Client: The target is the biotinyl-binding domain of the glutaconyl-CoA decarboxylase gamma subunit from Acidaminococcus fermentans.

Target sequence: SVTVSAPMPGKILSVNVKPGDKVEAGDVLLILEAMKMQNEIMAPEDGTVSEVRVNAGDTVATGDVMVIL

Starting nanobody: EVQLVESGGGVVQPGGSLRLSCAASGFIFSIGILYWYRQAAGIERELIASINSRLTTQYVDSVKGRFTISRDNSENTMYLQMNSLRAEDTGLYYCAADGFIRLSPGELESGLYWGQGTLVTVSS

Structure prediction before any mutation:
Amino acid sequence: SVTVSAPMPGKILSVNVKPGDKVEAGDVLLILEAMKMQNEIMAPEDGTVSEVRVNAGDTVATGDVMVIL
Amino acid sequence: EVQLVESGGGVVQPGGSLRLSCAASGFIFSIGILYWYRQAAGIERELIASINSRLTTQYVDSVKGRFTISRDNSENTMYLQMNSLRAEDTGLYYCAADGFIRLSPGELESGLYWGQGTLVTVSS
Repeated sequence: SVTVSAPMPGKILSVNVKPGDKVEAGDVLLILEAMKMQNEIMAPEDGTVSEVRVNAGDTVATGDVMVIL
Repeated sequence: EVQLVESGGGVVQPGGSLRLSCAASGFIFSIGILYWYRQAAGIERELIASINSRLTTQYVDSVKGRFTISRDNSENTMYLQMNSLRAEDTGLYYCAADGFIRLSPGELESGLYWGQGTLVTVSS
């Protein structure tokens, strides 16, 4: 599995995937807003989304698992 | 073992330029999201620039147009070119990475990793 965790505290602006979706390396999984920057959190390699643990509007802390592929 | 090592800090006059480097090892650099943070005395560390694996960059307004983040995946190194430096740019500059470590074939785990910082002083 591939565990994708929040790199910094912030707010989830959008979630672009759902469980079962197939993704390729570089596909945007979600947008995390931190310190007025929008960070595109991308798939590090090809895979199938196993879990999505965040929703748009959620606040996350550093290290919170957001997506598992 | 993950390592991020900053270099290139120093003392420079207002209006001057510096180029910071961040040499990285121990994680999959080419797919990491890379960051520069800075911390002035008595202030919380702030994110100032980011660059993702597709070379998309973002900057906070205070550095936009003056600082340029870049990366060289063949050298596992990230850079920050700082032009038109101002006294308020003085601080400790950290590189950071949201990087992936391969735990086993087919298993990756992301983590946030930090350097120790390099000091930039802008003063006349």

Consultant: All structures and effects discussed here are a model's predictions, plausible but not confirmed by measurement.

Client: Numbering each chain sequentially, the first trial makes F100Y and L108K in the binder's CDR3. What happens?

Consultant: The modelled interaction gets much stronger. Y100 keeps the ring's contacts with target V4 and P44 and also reaches V2. K108 retains the backbone hydrogen bonds to target S1 and T3, leaves P44, and replaces binder R102 in a salt bridge with target E45. Neither mutation can take sole credit, and both enter the parent sequence, the best design so far.

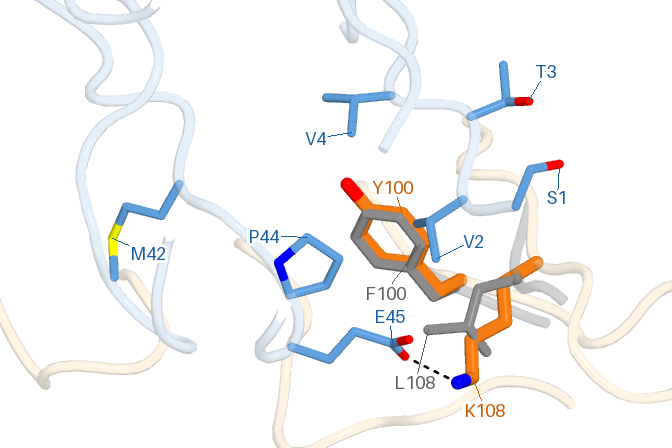
Binder L108K and F100Y near target V2, V4, P44 and E45, with old side chains gray, new ones orange and target residues blue. The close-ups each come from a single predicted structure, whose polar contacts are dashed; a bond that most other predictions lack is treated as absent in the text.

Client: What about E107S and S110Y in the same loop?

Consultant: A large predicted loss, so the parent sequence stays. Binder E107 only grazes target S1, whereas S110 hydrogen-bonds to the backbone of target T3 and S5. Tyrosine may be too bulky beside that strand, but the mutant cannot be placed reliably, so this is conjecture.

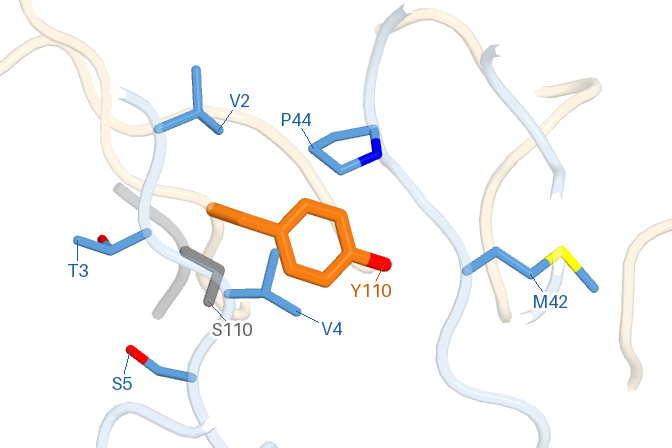
Binder S110Y beside target T3, V4 and S5.

Client: And G32D, Q58K and D98Y, one in each CDR?

Consultant: They come out ahead in the prediction and join the parent sequence. Unlike glycine, D32 rests against target M42 and hydrogen-bonds to its backbone. Y98 keeps target P7, adding I41 and a bond to the S5 backbone. K58 touches target M37 and Q38 but loses glutamine's bond to the Q38 backbone, while binder Y35 gains a bond to target N39. Covering nonpolar surface while satisfying backbone groups plausibly helps.

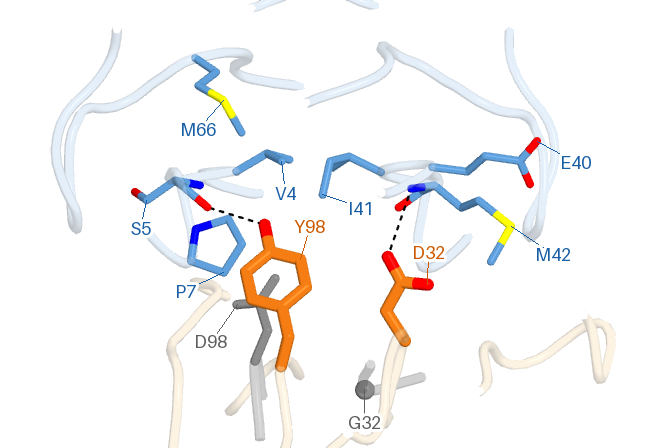
Binder D98Y and G32D with target S5, P7, I41 and M42.

Client: Suppose D32G, Y100F and K108L restore three original residues?

Consultant: The modelled interaction gets weaker, and they are dropped. G32 lets go of target M42, F100 keeps tyrosine's nonpolar contacts, and L108 regains target P44 while binder R102 resumes the bridge to target E45. The M42 loss is a suspect, though it is not isolated.

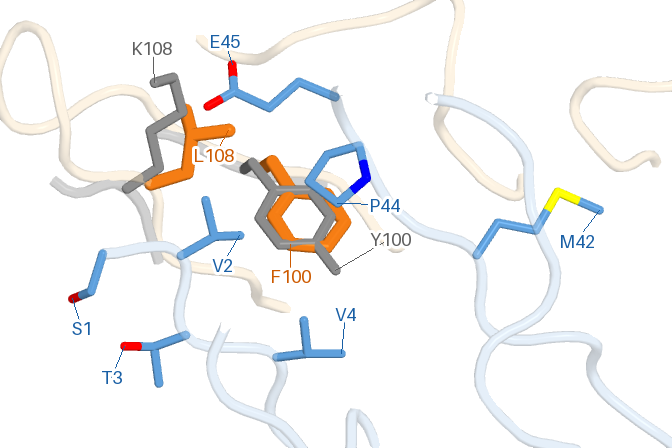
Binder K108L and Y100F near target V2, V4, P44 and E45.

Client: How does Y100F fare with F29S and G106S?

Consultant: The prediction is about level, so the parent sequence stands. In CDR1, S29 gives up phenylalanine's contacts with target P44 and E45. F100 still covers target V2, V4 and P44, and S106 keeps the backbone bond to target S1, which may explain the tolerance.

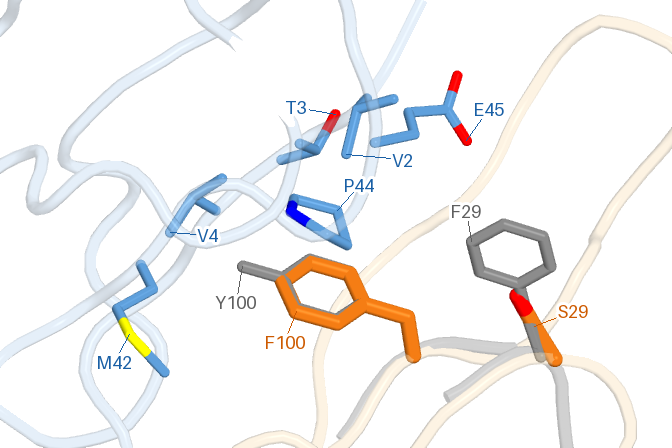
Binder Y100F and F29S with target V4, P44 and E45.

Client: What do D32N and Y98W do?

Consultant: They make no appreciable predicted difference and are not kept. N32 has no stable hold on target M42, although binder I31 picks up contact there. W98 preserves tyrosine's contacts and adds target V4, so gains and losses may cancel.

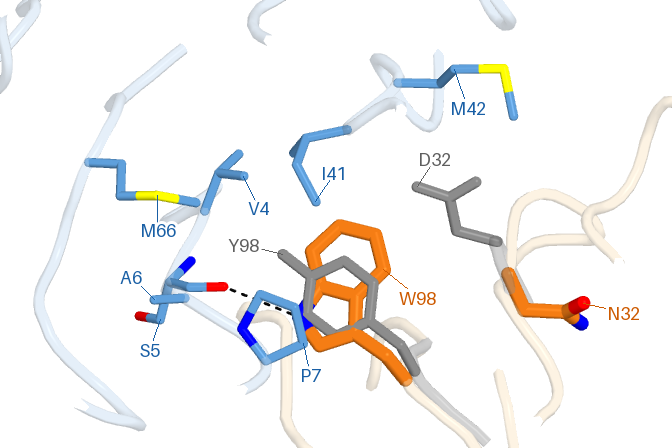
Binder Y98W and D32N near target V4, P7, I41 and M42.

Client: And D32A with K108L?

Consultant: That pair falls far behind in the prediction. A32 loses target M42, having no side-chain group to hydrogen-bond with its backbone. L108 again cedes the salt bridge to binder R102, and binder Y100 loses target V2 and V4. The disturbance seems to spread beyond the mutated sites.

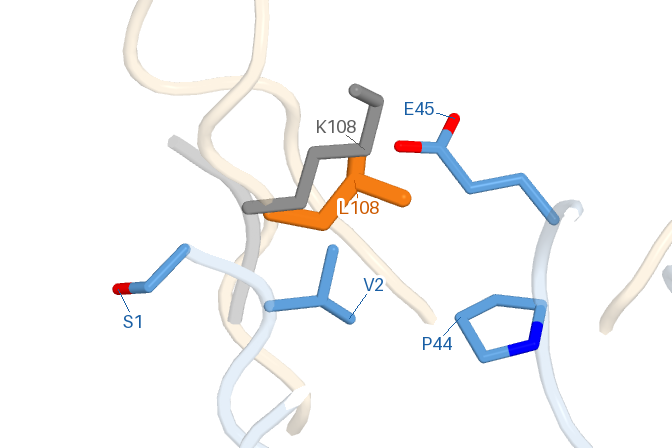
Binder K108L beside target S1, V2, P44 and E45.

Client: What does D32M do alone?

Consultant: It brings a predicted loss. Methionine makes no lasting target contact, and binder N52 also leaves target M42. New contacts nearby do not make up for this, suggesting that a short polar side chain suits the exposed M42 backbone better.

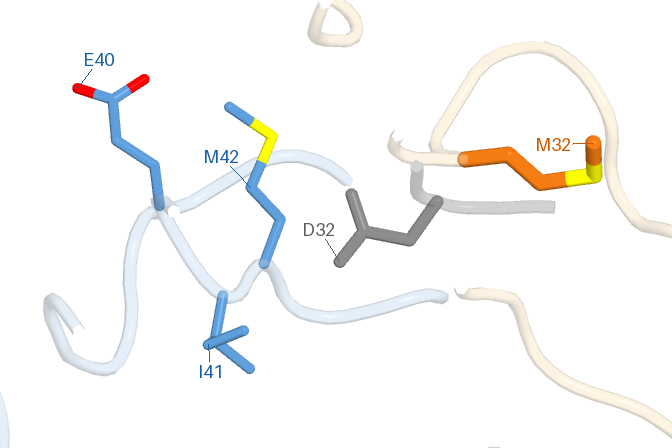
Binder D32M beside target E40, I41 and M42.

Client: How about Y100F, G106S and K108L together?

Consultant: The modelled interaction is essentially unchanged, as is the parent sequence. F100 and S106 preserve their positions' contacts, while L108 trades its salt bridge for contact with target P44. Since Y100F and K108L fall behind when combined with D32G instead, this again points to D32.

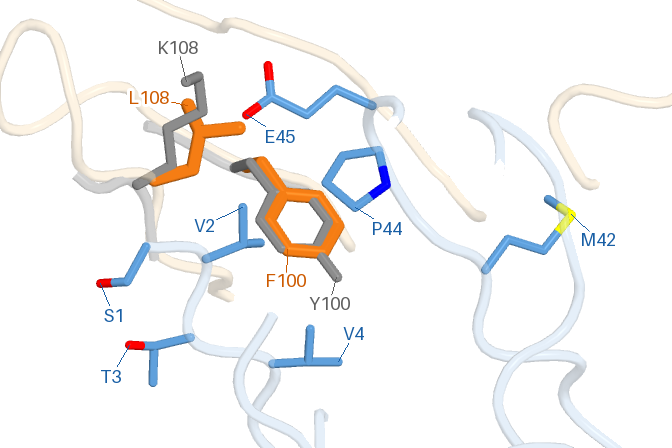
Binder K108L and Y100F with target V2, V4, P44 and E45.

Client: What if D32N is paired with E109D in CDR3?

Consultant: It is a predicted tie, and neither is adopted. This time N32 keeps both interactions with target M42, and D109 hydrogen-bonds to target T3, which glutamate only brushes. Binder position 32 may need hydrogen bonding more than charge.

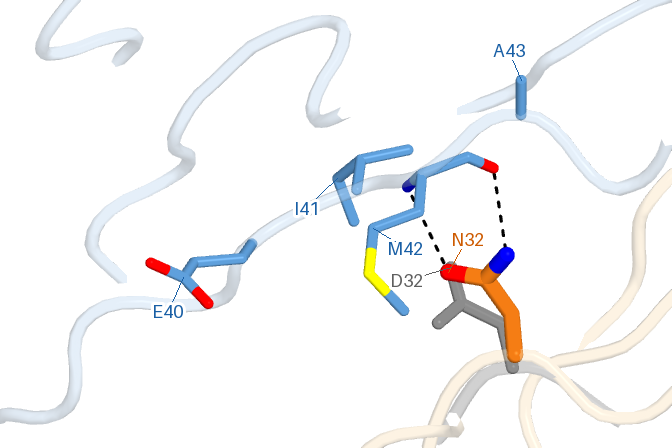
Binder D32N near target I41, M42 and A43.

Client: And Y100I by itself?

Consultant: The modelled interaction gets much weaker. Isoleucine touches target P44 but misses V2 and V4, and binder D32 loses its bond to target M42. Being hydrophobic is apparently not enough: a short, branched side chain cannot span this patch as a ring does.

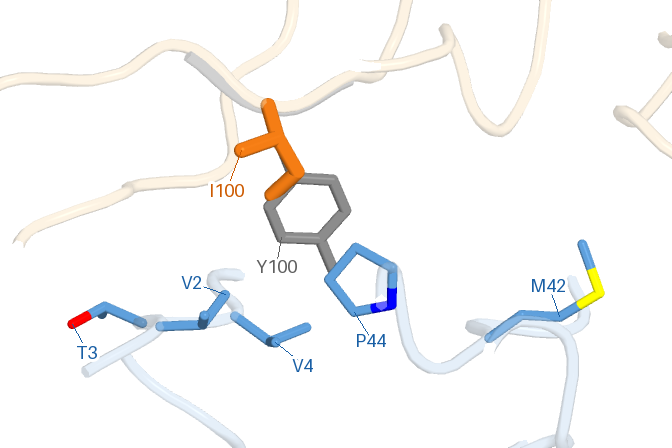
Binder Y100I with target V2, V4 and P44.

Client: What about R54T in CDR2?

Consultant: The prediction hardly moves, and the parent sequence keeps R54. Threonine gives up arginine's bond to the backbone of target G26 and its contact with M42. Those interactions seem dispensable, perhaps because pinning down a flexible arginine costs about what it earns.

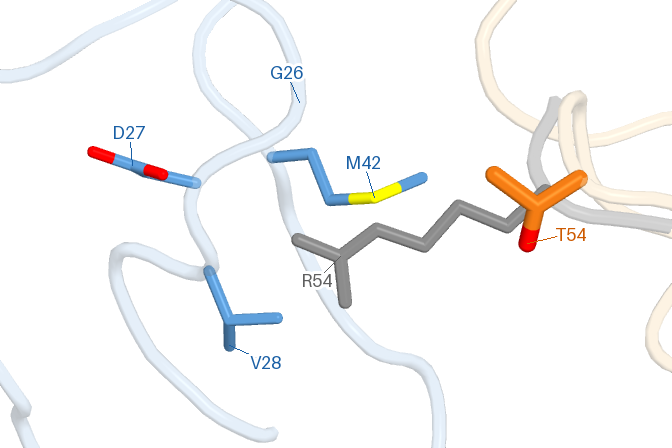
Binder R54T near target G26 and M42.

Client: How do Y35F in CDR1 and S110N in CDR3 turn out?

Consultant: They give a large predicted loss. F35 still meets target M8 but lacks the hydroxyl that bonds to N39. N110 keeps serine's hydrogen bonds and adds contact with target V4 and S5, while binder D32 disengages from target M42. The missing hydroxyl, crowding at the strand, or both could be responsible.

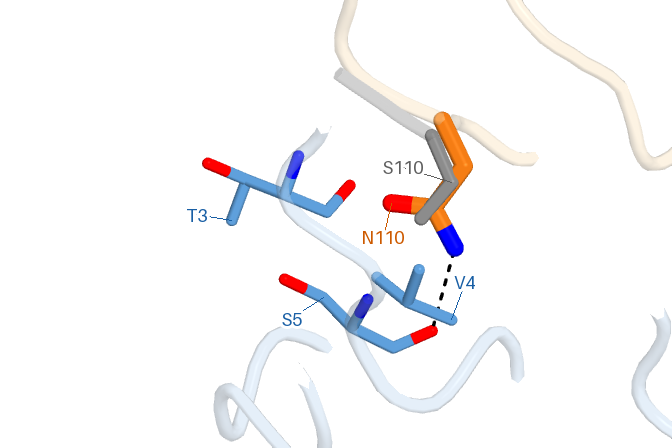
Binder S110N beside target T3, V4 and S5.

Client: And D32V with R54F?

Consultant: This trial comes out behind in the prediction. F54 lies against target G26 and M42 without arginine's hydrogen bond, and V32 finds no steady partner. Because R54T is tolerated, another nonpolar residue at binder position 32 is the likelier cause.

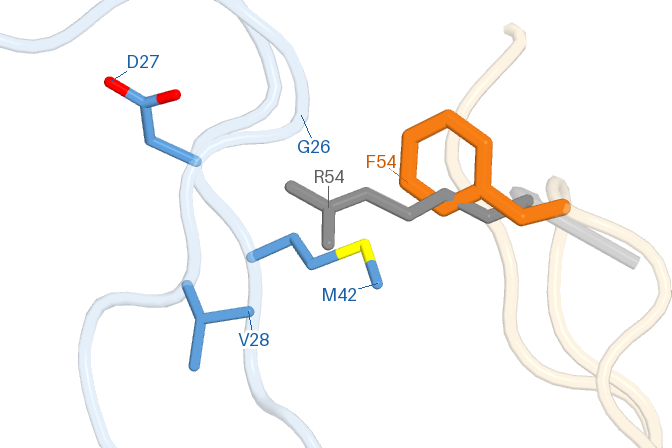
Binder R54F with target G26, D27 and M42.

Client: What does K108L do on its own?

Consultant: It yields a slight predicted gain and enters the parent sequence. Leucine loses the salt bridge but keeps the backbone bonds and adds target P44 to its V2 and E45 contacts. Binder N52 also gains a bond to target E40. Nonpolar contact seems to serve at least as well as charge here, hinting that the first trial's gain owes more to F100Y, though the background differs.

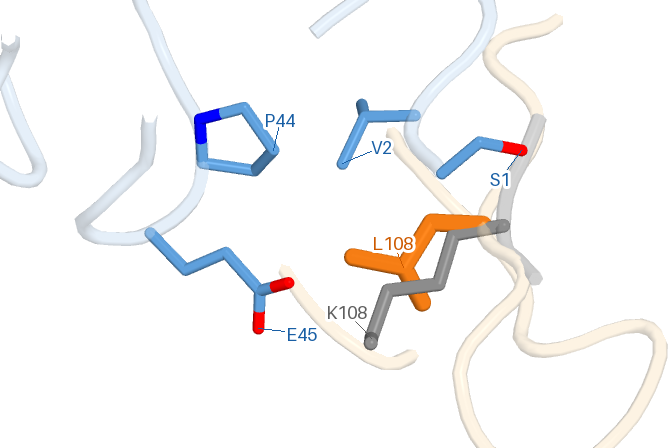
Binder K108L near target V2, P44 and E45.

Client: From that parent sequence, what about Y100F and P105S?

Consultant: The modelled interaction weakens. In this parent sequence, Y100 also hydrogen-bonds to the backbone of target M42, which phenylalanine cannot do. Binder D32 loses its bond there too, and binder F29 leaves target P44 and E45. Neither P105 nor S105 steadily touches the target, but removing proline could loosen CDR3.

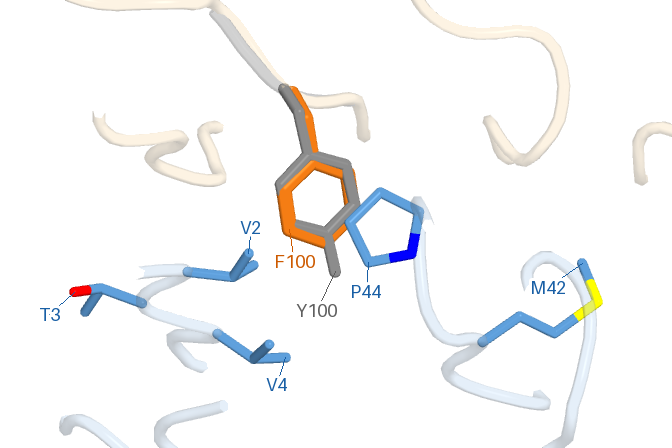
Binder Y100F with target V2, V4, M42 and P44.

Client: And F29S, Y100F and G106T?

Consultant: The result is a predicted loss. S29 leaves target E45 and only skims P44, F100 lacks the bond to target M42, and T106 keeps its backbone bond to target S1. The similar, neutral trial earlier has K108 and S106, so context may matter, including whether Y100 has that bond to lose.

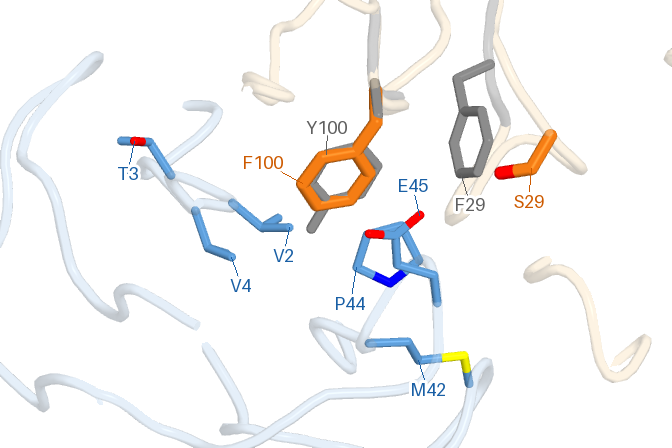
Binder Y100F and F29S near target M42, P44 and E45.

Client: What happens with Y98Q and Y100T?

Consultant: They land far behind in the prediction, with no dependable binding arrangement to inspect. Both rings that cover target V2, V4, P7, I41 and P44 give way to smaller polar groups, which probably removes much of the hydrophobic core of the interface.

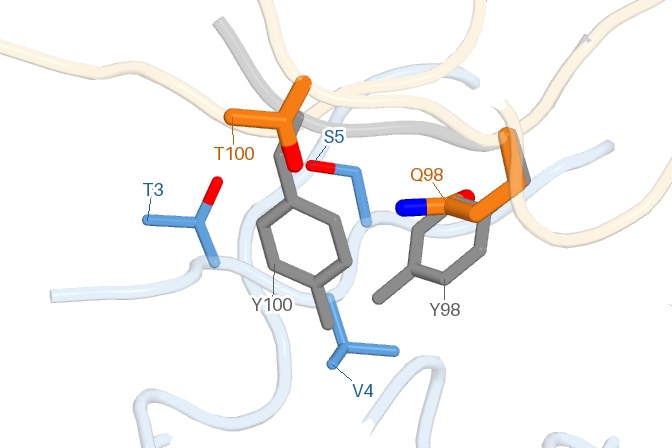
Binder Y98Q and Y100T near target T3, V4 and S5, with the old binder laid onto the new pose.

Client: How about I33R and Y35L in CDR1, with S50Y in CDR2?

Consultant: The modelled interaction becomes far weaker. L35 loses target N39 and scarcely reaches M8. R33 bonds to target N39 where isoleucine rests against it, and Y50, replacing a serine that grazes target M37, reaches M8, M35 and N39. Meanwhile binder D32 loses target M42. The new contacts apparently cannot replace the old, though no single mutation can be blamed.

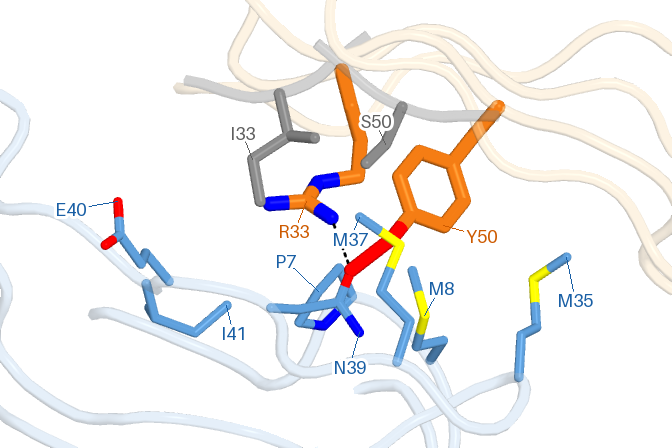
Binder I33R and S50Y with target M8, M35, M37 and N39.

Client: Which design is best overall?

Consultant: The one carrying G32D, Q58K, D98Y and F100Y, with L108 restored. It comes out far ahead of the start in the prediction, and its interface is modelled with confidence.

Final sequence: EVQLVESGGGVVQPGGSLRLSCAASGFIFSIDILYWYRQAAGIERELIASINSRLTTKYVDSVKGRFTISRDNSENTMYLQMNSLRAEDTGLYYCAAYGYIRLSPGELESGLYWGQGTLVTVSS

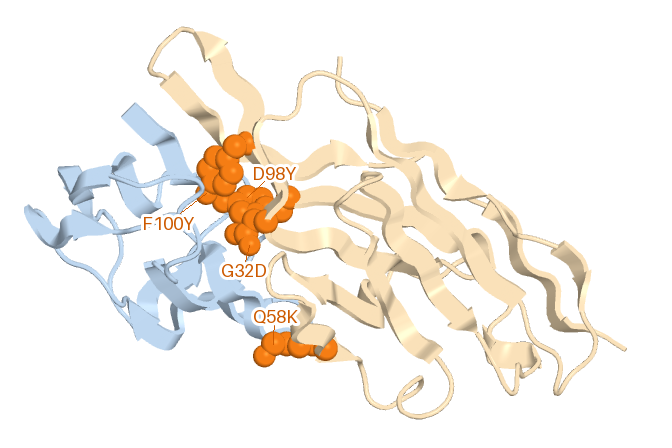
The final complex, with the target pale blue, the binder pale orange and side chains that differ from the start as orange spheres.

Client: So what does this target want from a binder?

Consultant: The predictions favor aromatic rings at binder positions 98 and 100, covering target P7 and I41, and V2, V4 and P44, respectively. Tyrosine suits both and can also bond to the target backbone. Tryptophan appears acceptable at 98, and phenylalanine at 100 only in some combinations.

They also favor a short polar residue at binder position 32, aspartate or possibly asparagine, facing target M42. CDR3 pairs its backbone with target S1 and T3 through positions 106, 108 and 110, with leucine slightly preferred to lysine at 108. Binder Y35, against target M8 and N39, and the small S110 look worth keeping, although neither is mutated alone. Binder R54 seems more forgiving.

The predictions argue against glycine or nonpolar residues at 32, losing the ring at 100, and probably extra bulk at 110. Added contacts elsewhere tend not to help when they come at the expense of the hold on target M42.